Interviewer: The target is an ABC transporter substrate binding protein from an unclassified Bradyrhizobium, possibly a single domain: MAKGSPNALLVINDATIIDMRERIASLALSHRIPVFSSIPEMTDVGGIVGYGTPRADLYRRSAYYVKRILDGAQPADLAVEQPTRIELSIDLKTAKALGITIPDTLLARADRVIE

The starting minibinder, our first template, is: SPPTYTIRIAFFSEEDPASEPTVVDYEADEKEAPEEIIRGVEEGLERRRRDGKPTTPSIALVELSKNN

Backbone model:
């Protein structure tokens, strides 16, 4: 045994895979393959680390801009209202189950930790 | 007919980033794709082991391309 150490990290940022994320994370976990993603919500379904803009936030921003335009705003007037929120989410329980140590400095920076 | 995807999994070595990556390709529909991805990770690692390439740590990057 490679001492419970993972031999590969699966990194995902394809929109198509978002629809399959629960199935991918479940299968990867059963094979002891850690999943890392640029989608923070991946840690809700068994990913170890998610680092990126939350999908809910992307939907919320899109809905906001659509509503503004429907209410009469000009597209040019909506410029520069685009702060990018980056979230670091860590599933510490799953990391421990896979024998992965998450550095304390990384844990301190996490916006969400699942224990 | 459900759409099919080309799944490409590329394996990189952090210890030797200049080395040529191992690449495995599959085609699968949406129902099969998650299992094909995991099997591809395992196959790529086995291929690297056979070739004497570093298997730990390896980064497996997955790309999907819709064929329809």
């Amino acid at each position: 045994m490679a001492k419970g150490s993972p031999n590969a990290l699966l990194v995902i940022n394809d929109a198509t895979i978002i629809d399959m994320r629960e199935r991918i994370a479940s299968l990867a976990l059963s094979h002891r393959i850690p999943v890392f993603s640029s989608i923070p919500e991946m840690t809700d379904v068994g990913g170890i680390v998610g680092y990126g803009t939350p999908r809910a936030d992307l939907y919320r921003r899109s809905a906001y801009y659509v509503k503004r335009i429907l209410d009469g705003a000009q597209p040019a007037d909506l410029a520069v209202e685009q702060p990018t929120r980056i979230e670091l989410s860590i599933d510490l329980k799953t990391a421990k189950a896979l024998g992965i140590t998450i550095p304390d400095t990384l844990l301190a920076r996490a916006d969400r930790v699942i224990e | 007919s459900p759409p099919t995807y080309t799944i490409r999994i590329a394996f990189f070595s952090e210890e030797d980033p200049a080395s040529e990556p191992t690449v495995v390709d599959y085609e699968a529909d949406e129902k099969e794709a998650p299992e094909e991805i995991i099997r591809g990770v395992e196959e790529g690692l086995e291929r690297r082991r056979r070739d004497g390439k570093p298997t730990t740590p390896s980064i497996a990057l997955v790309e999907l391309s819709k064929n329809n």

Where do they meet?

Designer: The binder's third strand pairs with the target's backbone at N7, L9 and V11, while its helix covers target residues M20, R23, I24, L27, A28 and H31. Every structure and outcome here is computed, with no experimental confirmation.

Interviewer: Does Y5->H + E30->Q + P34->L + A60->G hurt binding?

Designer: Yes, badly, the predictions say. The template's P34 nestles against target M20, R23 and I24, and A60 pairs with the target's strand. Leucine may crowd the first spot and flexible glycine loosen the second.

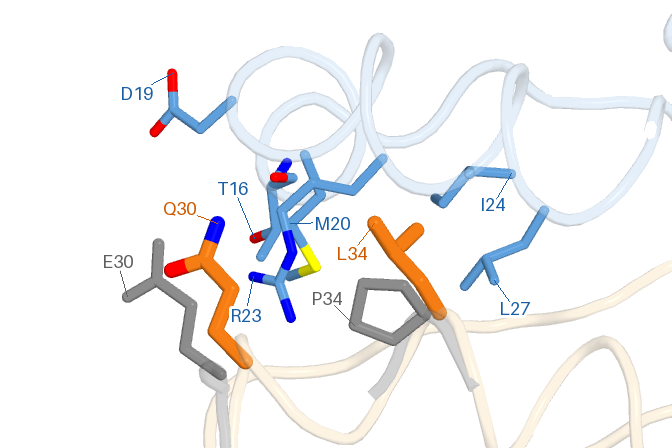
P34->L and E30->Q overlaid on the template's pose near target M20, R23 and I24, with old side chains gray, new ones orange and target residues blue. In every panel, a dashed line is a polar contact in that particular model; only those that persist from model to model count as bonds in the text.

Interviewer: What is the net effect of E35->K + I37->F + E42->I + I59->V?

Designer: A large predicted loss. Phenylalanine may be too bulky where I37 meets target L10 and I24, and isoleucine cannot reproduce E42's hydrogen bond to target H31.

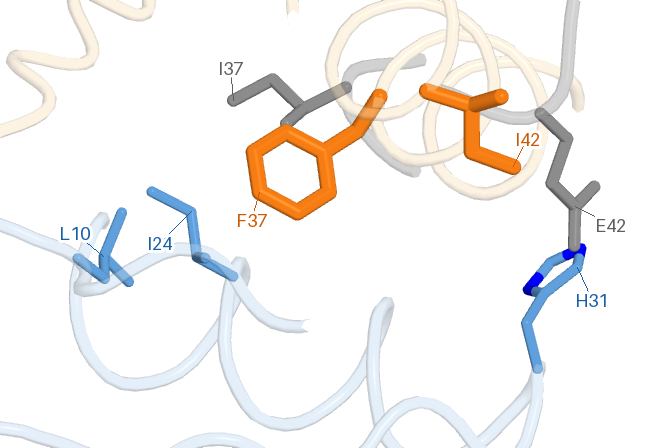
I37->F and E42->I with target L10, I24 and H31.

Interviewer: Is I38->E + T56->Q + L64->Y an improvement?

Designer: No, it's a long step backward in predicted binding. I38 lies against target L27, A28 and H31, a largely nonpolar patch where burying a charge is probably costly.

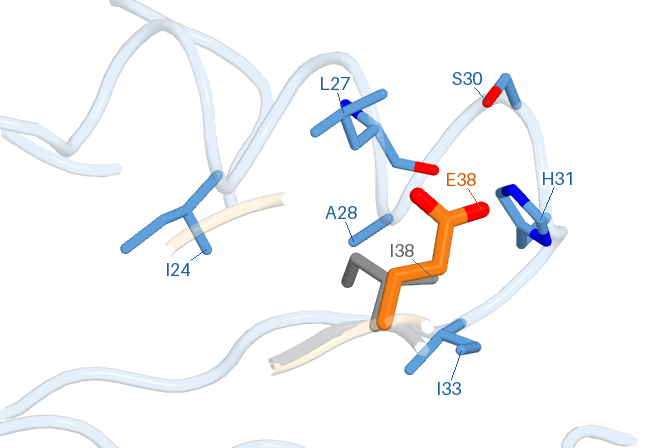
I38->E overlaid on the template's pose near target L27, A28 and H31.

Interviewer: Is E42->Y + L45->I + L61->K likely to gain or lose affinity?

Designer: Likely to lose a great deal. The substitutions remove the glutamate bonded to target H31, reshape the contact with target N7 and A8, and put a charge beside target V11. Any could contribute.

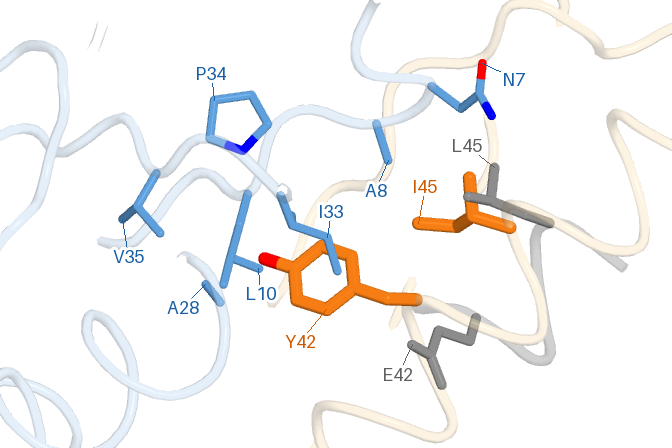
E42->Y and L45->I overlaid on the template's pose near target N7, A8 and I33.

Interviewer: Is binding preserved with E30->Q + K31->W + S58->V + L64->Y?

Designer: No, it's predicted to fall sharply. Tyrosine may fit poorly where L64 touches target I17. K31 and S58 hydrogen-bond through backbone atoms, but this variant has no reliable placement to show whether those bonds survive.

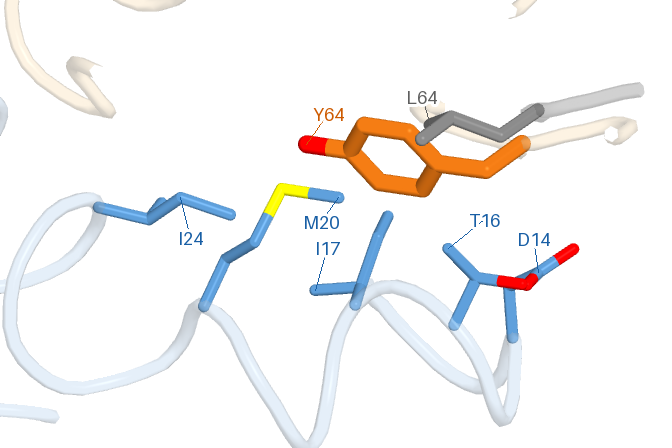
L64->Y overlaid on the template's pose near target T16, I17 and M20.

Interviewer: Does L45->M + A60->R + L61->I + L64->N strengthen binding?

Designer: No, modelled binding gets much weaker. Three substitutions fall on the pairing strand. Arginine needs far more room than A60, and polar asparagine is probably a poor partner for target I17.

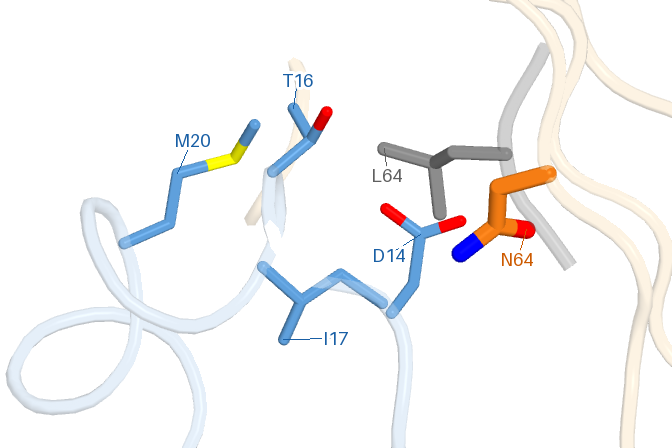
L64->N overlaid on the template's pose near target D14, T16 and I17.

Interviewer: Does Y5->D + S58->L + V62->I hurt binding?

Designer: Yes, the predicted damage is severe. Aspartate removes the ring resting on target T16, and isoleucine adds bulk against target L10, though neither effect is isolated.

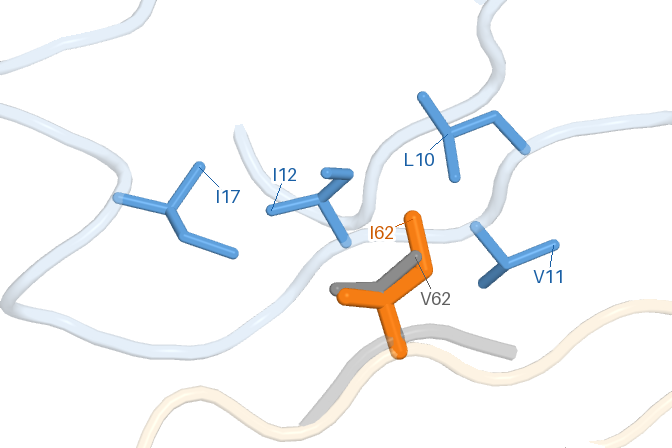
V62->I overlaid on the template's pose near target L10, I12 and I17.

Interviewer: What net effect does E30->R + A33->H + S58->M have?

Designer: A heavy loss in computed binding. E30 touches target M20 and A33 grazes it, so larger side chains may crowd that spot. Arginine also brings positive charge toward the target helix carrying R23.

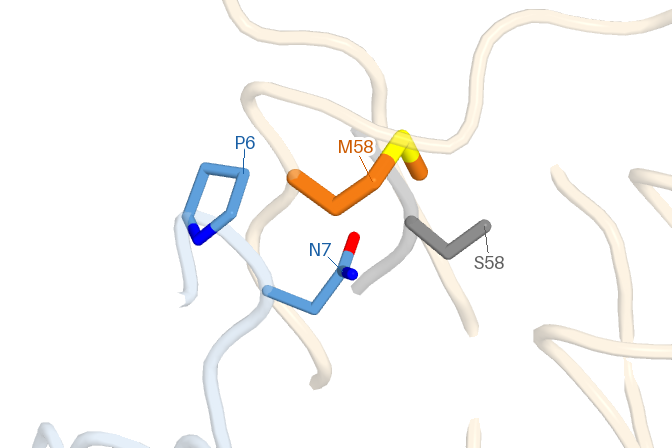
S58->M with target P6 and N7.

Interviewer: Does Y5->N + K31->E + S58->K + I59->P improve on the template?

Designer: No, it's predicted to be far worse. Position 59 lies between two residues bonded to the target's backbone, and proline there could distort the pairing.

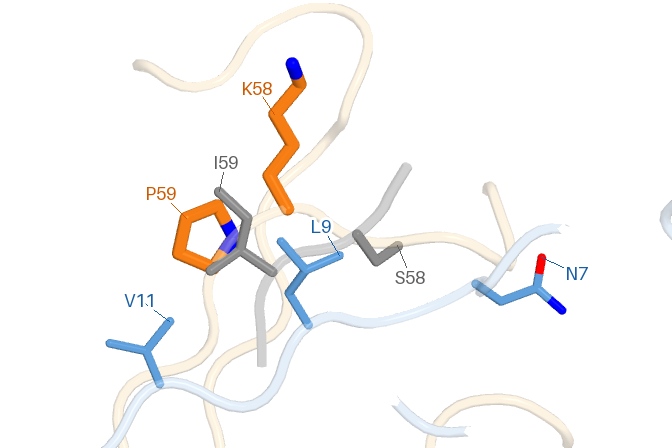
I59->P and S58->K overlaid on the template's pose near target N7, L9 and V11.

Interviewer: Would A18->E + K31->E + P34->V + S58->N gain or lose affinity?

Designer: A steep loss is expected. A18 has no lasting target contact, but K31 and P34 both meet target R23. Valine, whose branched shape is unfavorable in helices, may disturb that region.

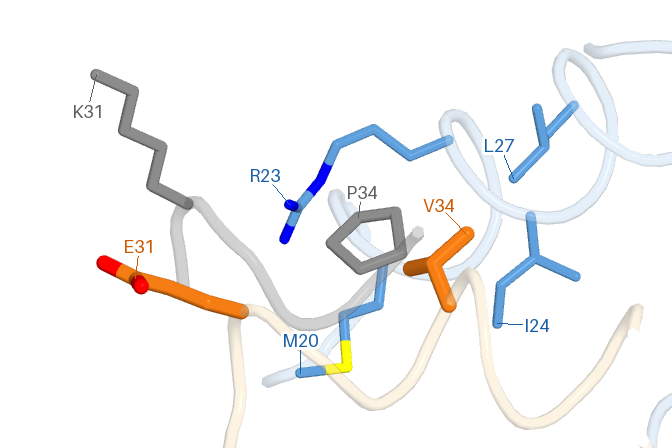
P34->V and K31->E with target M20, R23, I24 and L27.

Interviewer: Does S58->V + I59->L + V62->P + E63->T preserve binding?

Designer: Binding is preserved and improved in the predictions, so this becomes the template. V58 adds packing on target A8, keeping the backbone bond to L9 but losing the one to N7. L59 settles against target L9 and V11, which isoleucine only brushed. P62 reaches target I17 as well as L10, while T63 skims target D14 and I17.

Elsewhere, binder I37 gains target I17, L64 gains target T16, and T56 bonds to the backbone of target P6. Fuller nonpolar packing plausibly explains the gain, but no substitution earns individual credit. S58->V also appeared in a variant that fared badly.

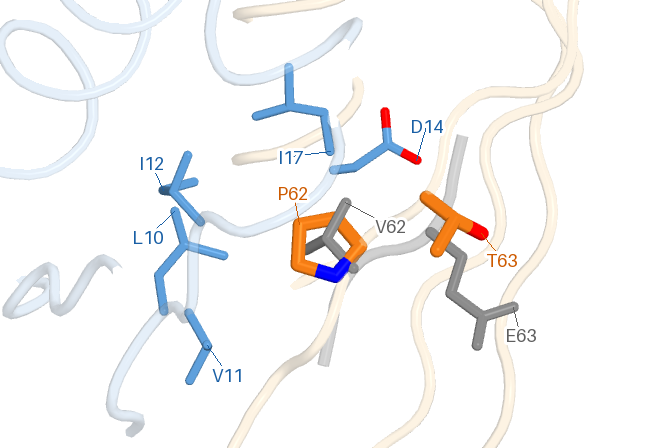
V62->P and E63->T with target L10, D14 and I17.

Interviewer: Does E35->A + V41->K + E42->M + P62->S strengthen binding?

Designer: No, predicted binding weakens drastically. Alanine shortens the side chain touching target L27, lysine puts charge beside target I33, methionine gives up the bond to target H31, and serine offers target L10 and I17 little nonpolar surface.

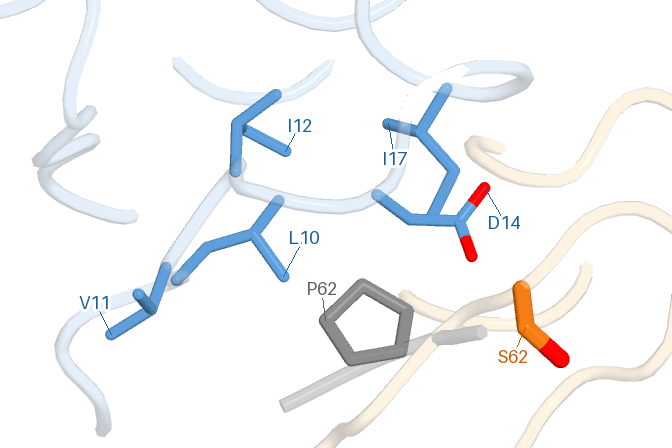
P62->S overlaid on the template's pose near target L10 and I17.

Interviewer: Is P34->K + L45->I + L64->V harmful to binding?

Designer: Yes, very, according to the predictions. Lysine brings like charge near target R23, and valine may be too short to span target T16, I17 and M20 as L64 now does.

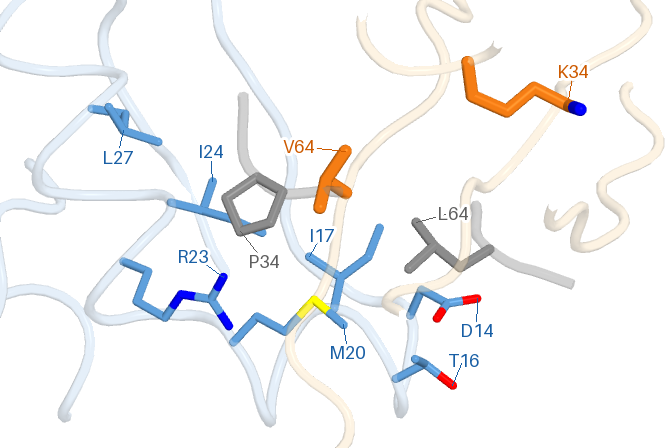
P34->K and L64->V overlaid on the template's pose near target I17, M20 and R23.

Interviewer: What is the net result of P17->L + E27->T + P57->G?

Designer: A large predicted loss, which the contacts don't explain. Only P57 touches the target, faintly, at N7. Removing two loop prolines might make the binder too flexible.

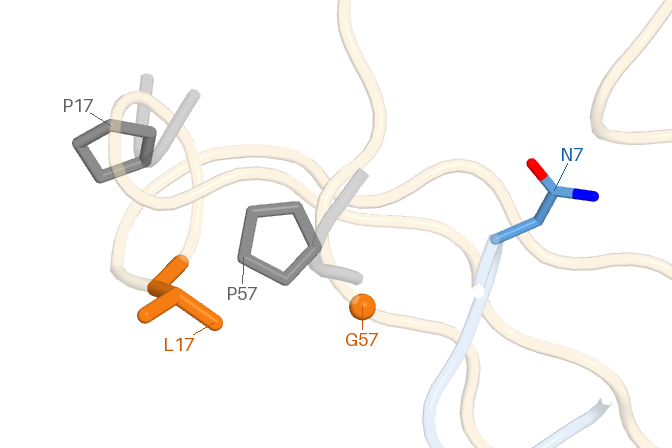
P57->G and P17->L overlaid on the template's pose, with target N7.

Interviewer: Is F11->L + D25->E + S65->A an improvement?

Designer: Yes, a large predicted improvement, and it becomes the template. The contacts don't account for it: none of these residues steadily touches the target before or after. Binder I37 even loses target L10, and T56 loses its bond to target P6. All three substitutions lie in strands, so they may help the binder's own sheet.

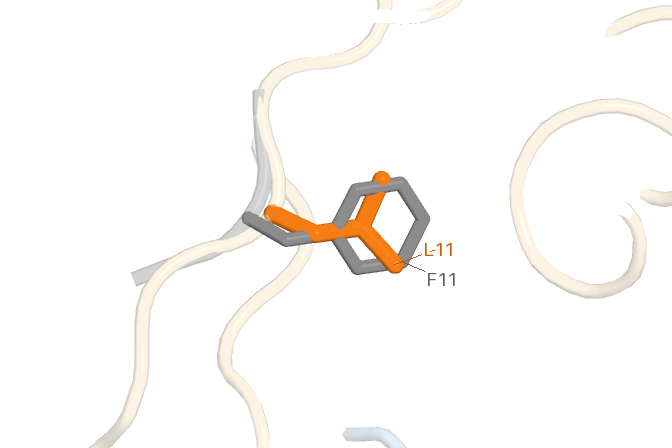
F11->L, with no target residue close enough to draw.

Interviewer: Is affinity likely to rise or fall with S19->A + E32->D + P34->A?

Designer: Likely to fall a long way. Only P34 has steady target contacts, and alanine may underfill its place against target M20, R23 and I24. Aspartate could also destabilize the binder's helix.

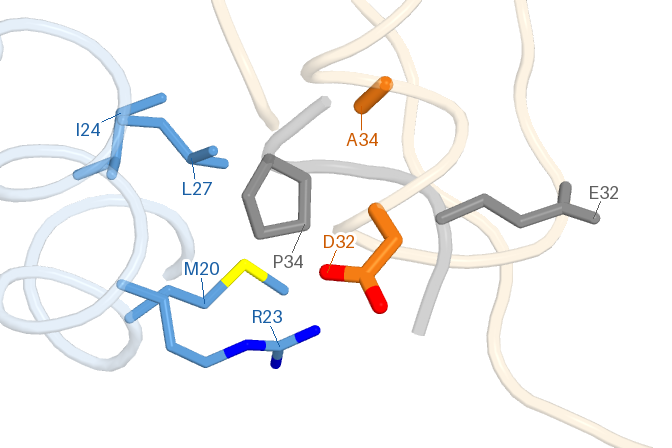
P34->A and E32->D overlaid on the template's pose near target M20, R23 and I24.

Interviewer: Is binding preserved in E30->D + E42->L + L61->V + L64->F?

Designer: No, computed binding is greatly reduced. The side chains meeting target M20 and V11 get shorter, and leucine cannot hydrogen-bond to target H31. Phenylalanine may also dislodge position 64, which in the template packs on target T16, I17 and M20 and makes a backbone hydrogen bond to D14.

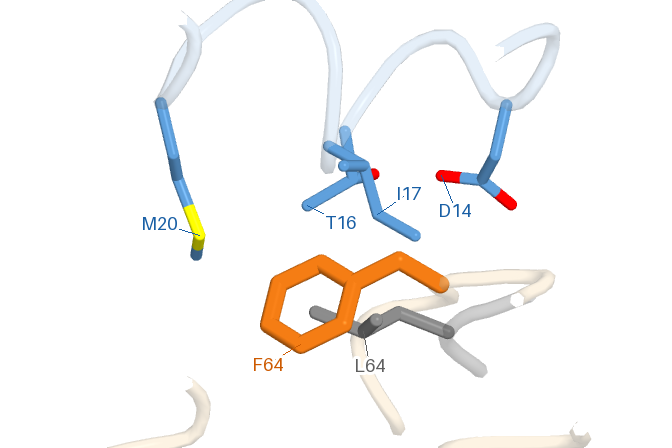
L64->F overlaid on the template's pose near target D14, T16, I17 and M20.

Interviewer: Which design is best overall?

Designer: The one carrying F11->L + D25->E + S58->V + I59->L + V62->P + E63->T + S65->A, with a confidently modelled interface and far better predicted binding than the start: SPPTYTIRIALFSEEDPASEPTVVEYEADEKEAPEEIIRGVEEGLERRRRDGKPTTPVLALPTLAKNN

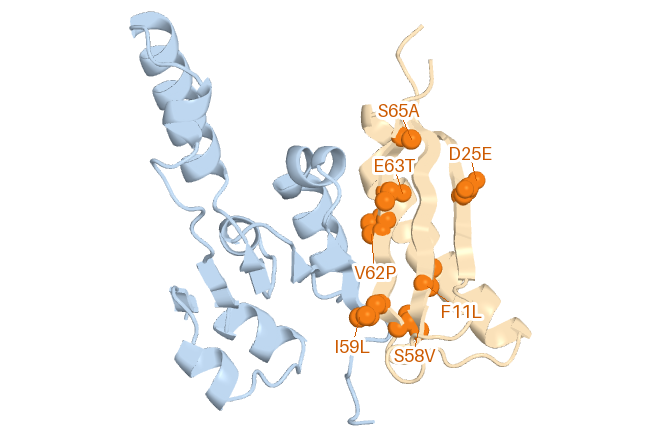
The final complex, target pale blue and binder pale orange, with side chains that differ from the start as orange spheres.

Interviewer: What does this target want from a binder?

Designer: The predictions favor a strand paired through binder positions 58 and 60 with target N7, L9 and V11, and lined with nonpolar side chains: V58, L59, A60, L61, P62 and L64. On the helix, they favor compact P34, aliphatic I37 and I38 against the target's surface from I17 to I33, and E42 as a hydrogen-bond partner for target H31.

They argue against charge on the nonpolar patches and against replacing P34, E42 or L64, since every variant doing so fares much worse. Those variants all carry several substitutions, and none yields a trustworthy pose, so individual causes remain inferences. Positions away from the interface also deserve attention, because they can shift predicted binding greatly in either direction.